# Design review of an antibody Fv against a ChrR-like cupin

The target was a ChrR-like cupin domain-containing protein from Colletotrichum: MPLAPKVWIKLVKLSPETGSYTVIVRAEKGGVLPRHRHIESAEIYVIRGDGKHPQTGHFAQGDYVSERKGAVHDPLVFEDEVEMFMMSNGPSAFIDDEGRDLFLMDVPMLQHLADSTSEATCLCEDLNIS

The starting antibody Fv was: VH: EVQLVESGGGLVQPGKSLKLSCEASGFLFSKFAMHWVRQAPGRGLESVAYISPGGSSKKYADAVKGRFTVSRDNAKNLLFLQMNILKSEDTAMYYCARIFDSDHYWGQGTMVTVSS VL: DIQMTQSPSSLPASLGDRVTINCQASQDIDNALNWYQQKPGKAPKLLIYYADNLADGVPSRFSGSGSGRDSSFTISSLESEDIGSYYCQQLKKFPATFGPGTKLEIK

Here is the predicted structure of the unmutated complex.
């Protein structure tokens, strides 16, 4: 499902009990992942492609990125096609240049998006009730 | 679909108060920041107020600080603008807006006229 | 507050013309700039966001460019439905100030 122009997310797992979720982020050349803050920590693995993060430098296929609670990321412009696996331990807040919250991405929001779109073809393991 | 409907506008005398409402539907209201934007007749657009998704953070344009208060009721999908000590320069069409990145949704607006 | 200016304030043009509207900020706003079209009696409609990204459903004859303090908006071939007022808006700092507008007229 679209997150931003030329940036999509695929839901892998939603964990309502913990507030954590897992997604695959796919971006095309020229896509921009908007500025955001990780409210809880996240783990990211680059499945394919490479790019340059404005704060941390070059990343490539096979790289693993661990984001601390409260980490803030400036907009990431994708110069080439990239696919990333991300497990988030809690909500993410999309923010403006002054750090004001514009949109909250959390398990309830992701569930709502999945329920209201035809992209709900995710092969999640959430049917294994925990 | 996303819908925003403003109400509560009207003719009021200077120094009086008015409360605007915006009813939201078609989206999870509590997950989005909301904005009030106004346009005086024959003038350009002016941002008035911002309120965070949870309602805990608020910002105002200098022209309205201390006189206007933005608030929201997330259980009822309502956004409010309390306008106190109204002045003639507050005369404008008032829009409720949801603004995030490329997704901009605006209501049709409600007209406020401040005149003696 | 960041002040925004636009030029021209009024722009008469003929069908098929290439039209350019300029916008300038009082300080660096990077690419944090939107363009809107407003028809009389209607709410503004987003055309361009973050300087050069075309909003969904907007015809490809519209485009934007620029960064820093200077931005421009172009209609490659003017159509009769393009009559209206055009506004730039900076998004770098609250309040998200708008330019004074450009009135586009066909003739």

Numbering is sequential along each chain. H: and L: mark the binder's heavy and light chains, and unprefixed residues belong to the target.

The site joined a charged loop (Asp96 to Asp101), a hydrophobic strand (Leu102 to Leu104) and a helix bearing Met109 and His112. H:Lys31 and H:Ala33 hydrogen-bonded to the strand, backbone to backbone, while H:Phe100 rested against Phe94, Leu102 and Phe103. CDR-H2 and CDR-L3 met the loop.

All structures and binding effects described here were computed, and none was measured in a laboratory.

## Trial 1

Carrying H:Lys31Arg, H:Phe32Val and L:Tyr49Ala, the binder was predicted to bind less well than the start, which remained the working design. H:Arg31 preserved the backbone bond to Leu104 and the salt bridge to Asp106. However, H:Val32 lost Met109 while keeping Phe103, and L:Ala49 hardly reached Pro5. Shrinking the aromatic side chains probably cost more than new helix contacts returned, although no change was isolated.

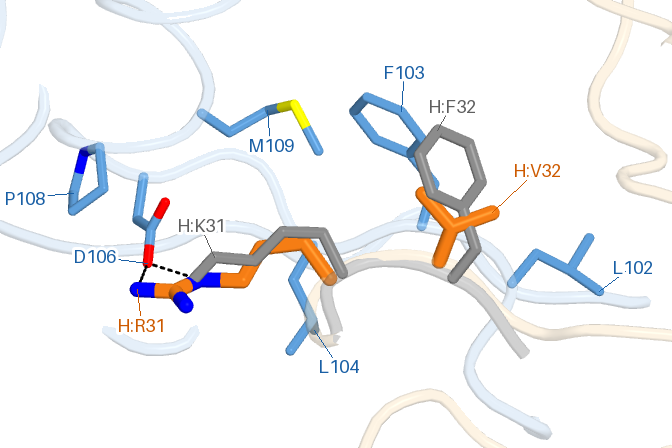
H:Lys31Arg and H:Phe32Val near Phe103, Asp106 and Met109, with old side chains gray, new ones orange and target residues blue. Each close-up shows one of several predicted models, with close polar atoms joined by dashes; only those that persist from model to model count as bonds in the text.

## Trial 2

Once the binder acquired H:Lys31Ser, H:Tyr50Asp and L:Phe94Glu, the complex was predicted to be far less stable, and the changes were dropped. H:Lys31 had paired with Asp106, and both aromatic residues had lain against Arg100. The variant could not be placed reliably, so the loss of those contacts was only a possible explanation.

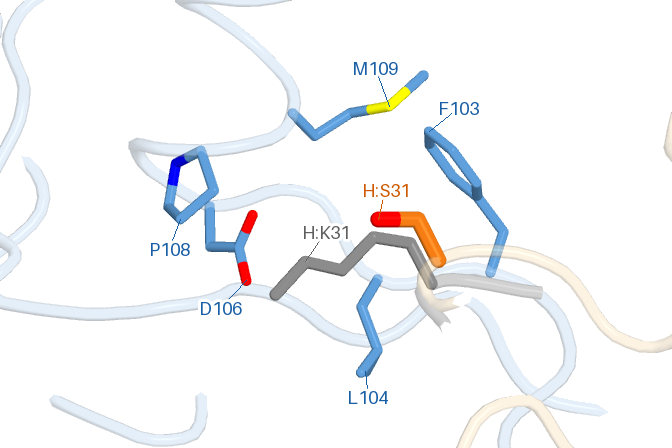
H:Lys31Ser near the target's Leu104, Asp106 and Met109.

## Trial 3

The H:Lys31Phe, H:Pro53Lys and H:Ser102Phe variant was predicted to lose much affinity and was discarded. The original residues had contacted Asp106 and Met109, Asp101 and Leu104, and Pro5, respectively. Phenylalanine could not replace the Asp106 salt bridge, but without a trustworthy pose the cause stayed uncertain.

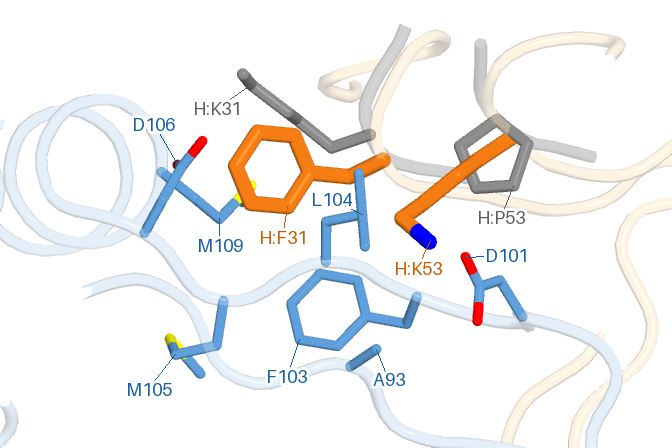
H:Lys31Phe and H:Pro53Lys, overlaid on the earlier design's pose, near Asp101, Leu104 and Asp106.

## Trial 4

With H:Phe100Trp, H:Ser102Arg and L:Tyr49Trp, predicted binding was impaired, so the working design stood. H:Trp100 kept the phenylalanine's partners, H:Arg102 touched Pro2 instead of Pro5, and L:Trp49 reached Ala4 as well as Pro5. The pose shifted, and L:Phe94 lost its backbone hydrogen bond to Glu98. The added bulk may have displaced the binder.

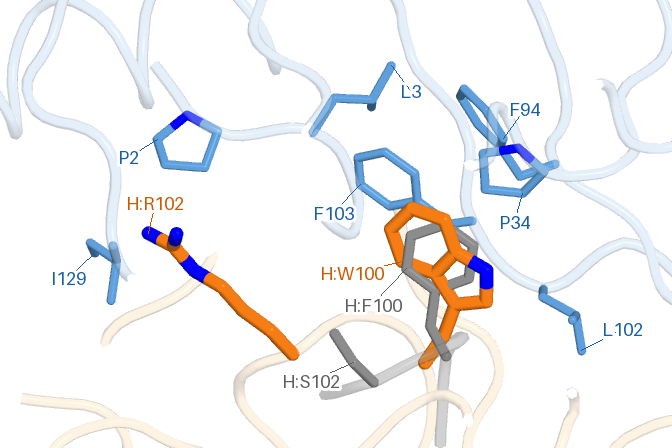
H:Phe100Trp and H:Ser102Arg near the target's Pro2, Phe94, Leu102 and Phe103.

## Trial 5

After H:Lys31Arg, H:Ser102Met and L:Phe94Gln, the modelled complex was more stable, and this variant became the working design. H:Arg31 retained the bonds to Leu104 and Asp106 and added packing against Leu104. H:Met102 reached Pro2 in place of Pro5, L:Gln94 stayed against Arg100 but lost the Glu98 bond, and L:Lys92 gained a backbone bond with Asp97. Credit could not be divided, but the result suggested that arginine had not been the main problem in trial 1.

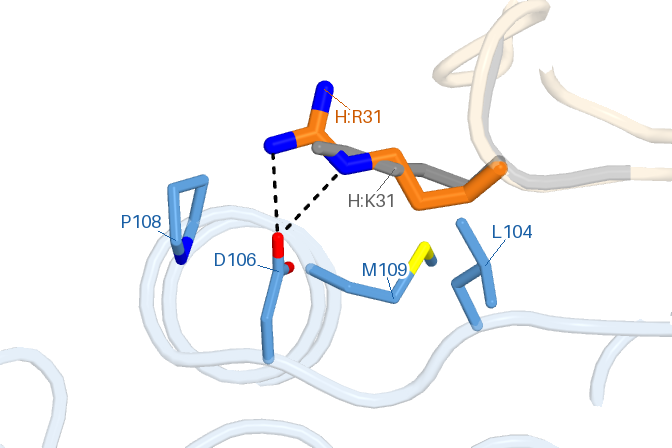
H:Lys31Arg beside Leu104, Asp106, Pro108 and Met109.

## Trial 6

The L:Lys93Arg variant gained predicted affinity, and the change was kept. Lysine had formed a salt bridge with Glu98, whereas arginine packed against and paired with both Asp97 and Glu98. Its broad guanidinium group probably suited these adjacent carboxylates better than lysine's compact amine.

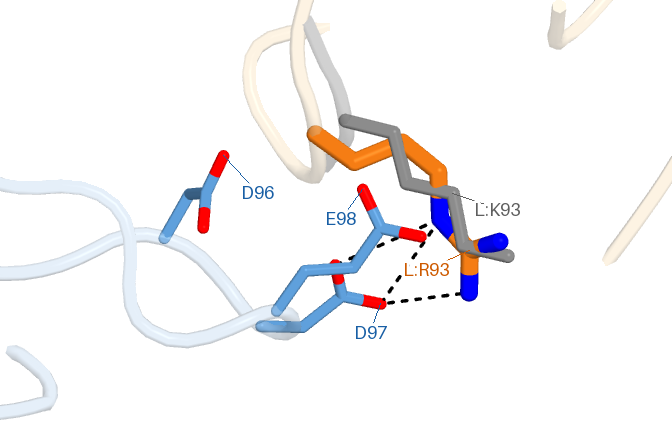
L:Lys93Arg beside Asp96, Asp97 and Glu98.

## Trial 7

Carrying H:Pro53Tyr, L:Asn53Lys and L:Lys92Arg, the binder was expected to bind far more weakly than the working design and was set aside. The replaced residues had touched Asp101 and Leu104, Pro5, and Asp97, respectively. No dependable pose emerged, so contacts could not identify the responsible change.

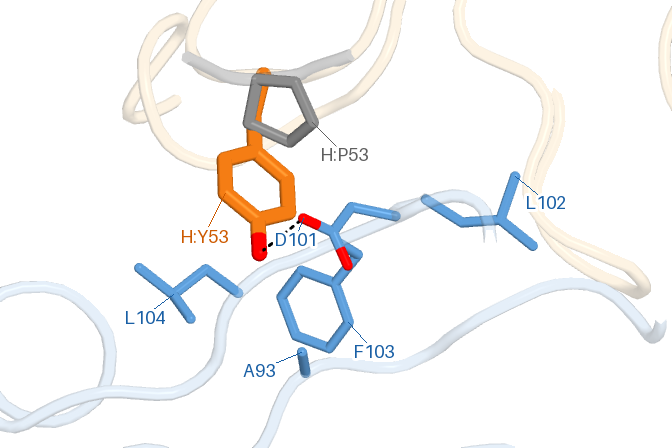
H:Pro53Tyr near Ala93 and the stretch from Asp101 to Leu104.

## Trial 8

When the binder took on H:Phe100Met, H:Asp103Leu and L:Asn53Lys, computed stability fell sharply, and none was retained. H:Met100 kept the same hydrophobic partners, and neither residue at H:103 engaged the target steadily. L:Lys53 left Pro5 and only grazed Gly30 and Val32. Elsewhere, L:Arg93 lost its packing against Asp97, and L:Gln94 lost a backbone hydrogen bond to Asp96. A looser hold by the light chain may have contributed.

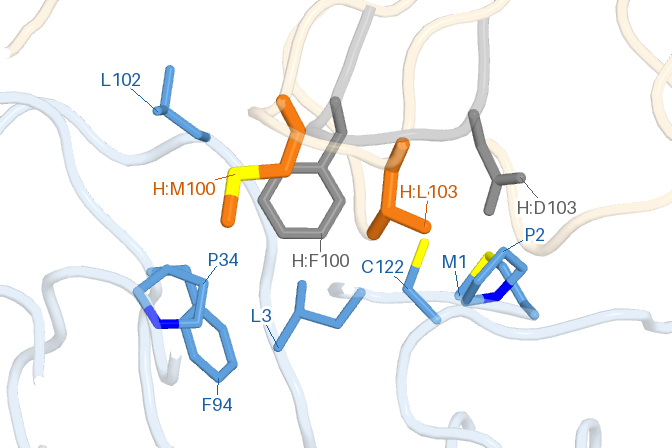
H:Phe100Met and H:Asp103Leu near the target's Pro2, Pro34, Phe94 and Leu102.

## Trial 9

The H:Arg31Pro, L:Tyr50Trp and L:Asn53Met variant showed a large loss of predicted affinity and was dropped. H:Arg31 had bonded to Leu104 and Asp106, L:Tyr50 had touched Val32, and L:Asn53 had touched Pro5. Proline could not form the salt bridge and may have distorted the backbone pairing, but the pose was too uncertain to tell.

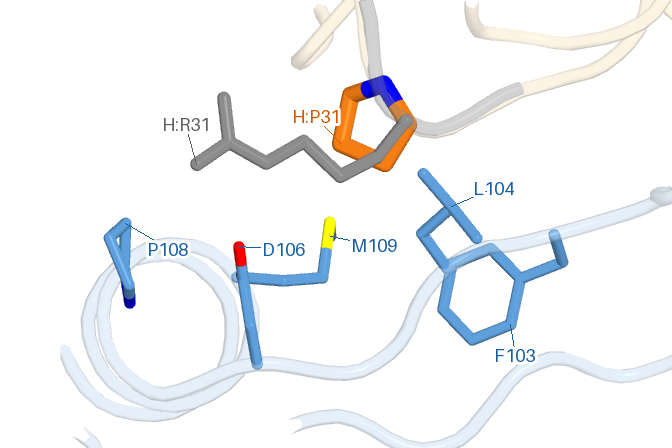
H:Arg31Pro, superimposed on the earlier design's pose, near Leu104, Asp106 and Met109.

## Trial 10

With L:Asn53Lys alone, the binder was predicted to bind less well, and asparagine stayed. Lysine again exchanged the Pro5 contact for a marginal approach to Gly30 and Val32, while H:Met102 lost a contact with Ala4. A long, charged side chain apparently fitted this nonpolar patch poorly. It could explain part of the larger losses in trials 7 and 8.

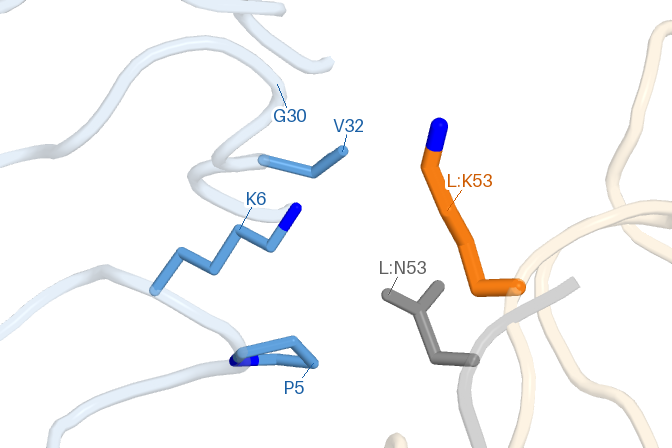
L:Asn53Lys near Pro5, Lys6, Gly30 and Val32.

## Trial 11

Once the binder acquired H:Pro53Tyr, H:Ser57Asp and L:Ala32Glu, the complex was predicted to be more stable, and all three entered the working design. H:Tyr53 extended proline's contacts to Leu102 and Phe103 and hydrogen-bonded to Asp101. H:Asp57 replaced serine's hydrogen bond to Arg100 with a salt bridge. Where alanine had made no lasting contact, L:Glu32 paired with Arg35 and touched Pro75.

Wider strand coverage and complementary charges plausibly both helped, though their shares were unknown. Tyrosine, also present in trial 7, was evidently acceptable in this combination.

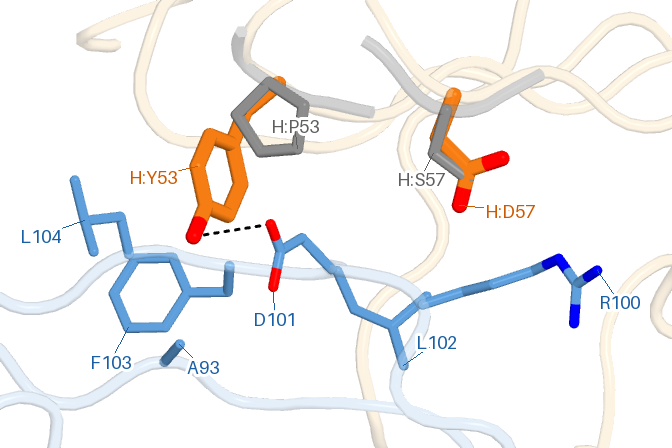
H:Pro53Tyr and H:Ser57Asp along the target from Arg100 to Leu104.

## Trial 12

The L:Lys92Arg variant kept roughly the predicted affinity of the working design and was not adopted. Arginine preserved the backbone bond to Asp97 and added a salt bridge with it, but also approached the positively charged Arg35. Attraction and repulsion may have cancelled.

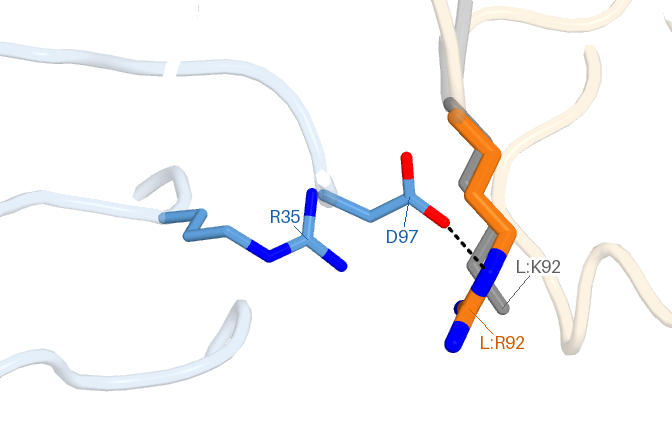
L:Lys92Arg near Arg35 and Asp97.

## Trial 13

Carrying H:Ile99Arg, H:Phe100Met and L:Lys92Arg, the binder was impaired in predicted binding, and the working design stood. H:Arg99 gained a contact with Leu102, but H:Tyr53 lost its own, and H:Met100 disengaged from Phe94, Leu102 and Phe103. L:Arg92 behaved as in trial 12, where it was about neutral, so disrupted hydrophobic packing around CDR-H3 was the likelier cause.

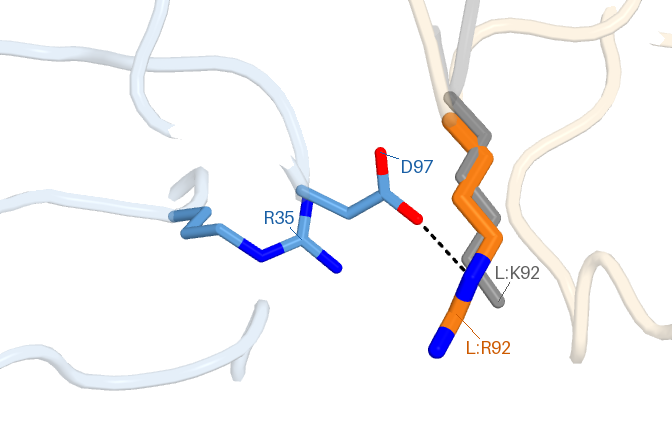
L:Lys92Arg in this variant, shown with Arg35 and Asp97.

## Trial 14

After H:Arg31Gly, H:Lys59Arg and H:Met102Pro, the modelled complex was far less stable, and the changes were rejected. H:Gly31 kept the backbone bond to Leu104 but lost the Asp106 salt bridge and the packing against Leu104 and Met109. H:Arg59, like lysine, sat beside the similarly charged Arg100. H:Met102 had by then settled against Pro5, whereas proline only brushed Ala4. The lost side-chain contacts probably drove the decline.

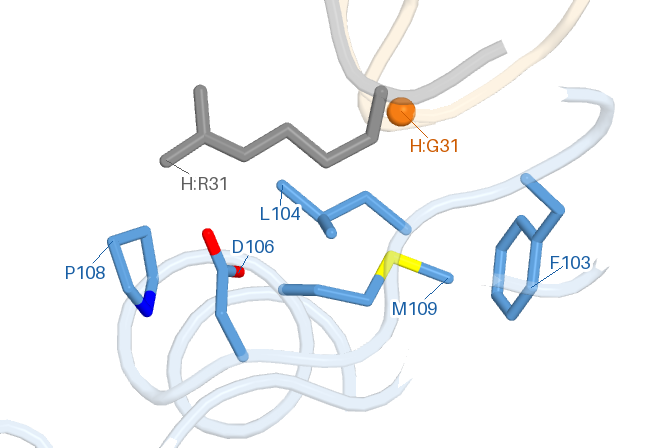
H:Arg31Gly near Leu104, Asp106 and Met109.

## The final design and the target's preferences

The best design came from trial 11 and was predicted to bind far better than the start, with a confidently modelled interface. It carried H:Lys31Arg, H:Pro53Tyr, H:Ser57Asp, H:Ser102Met, L:Ala32Glu, L:Lys93Arg and L:Phe94Gln.

Its sequence was: VH: EVQLVESGGGLVQPGKSLKLSCEASGFLFSRFAMHWVRQAPGRGLESVAYISYGGSDKKYADAVKGRFTVSRDNAKNLLFLQMNILKSEDTAMYYCARIFDMDHYWGQGTMVTVSS VL: DIQMTQSPSSLPASLGDRVTINCQASQDIDNELNWYQQKPGKAPKLLIYYADNLADGVPSRFSGSGSGRDSSFTISSLESEDIGSYYCQQLKRQPATFGPGTKLEIK

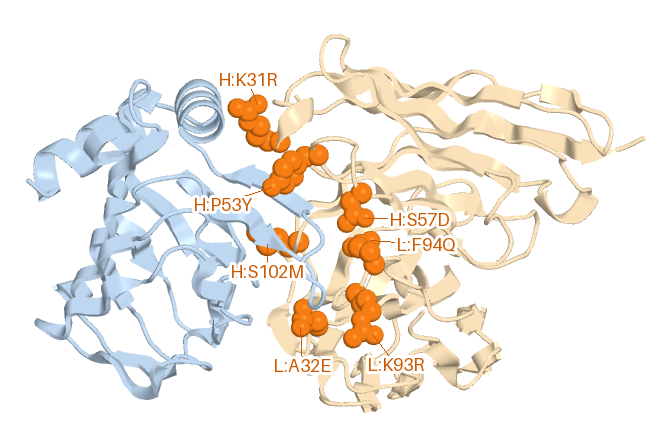
The whole final complex, with the target pale blue, the binder pale orange and side chains that differ from the start as orange spheres.

Along the strand, the predictions favored backbone pairing through H:31 and H:33, with a long, positive side chain at H:31 reaching Asp106. Phenylalanine at H:32 and H:100 and tyrosine at H:53 covered the hydrophobic surface around Phe103.

Around that core, they favored complementary charges: arginine at L:93 for Asp97 and Glu98, aspartate at H:57 for Arg100, and glutamate at L:32 for Arg35. Only the L:93 gain was isolated.

The predictions argued directly against lysine at L:53 and found no benefit in arginine at L:92. Combined changes also suggested avoiding an uncharged H:31, added bulk across CDR-H3, and removal of the aromatic rings at H:32, H:50, H:100 or L:49.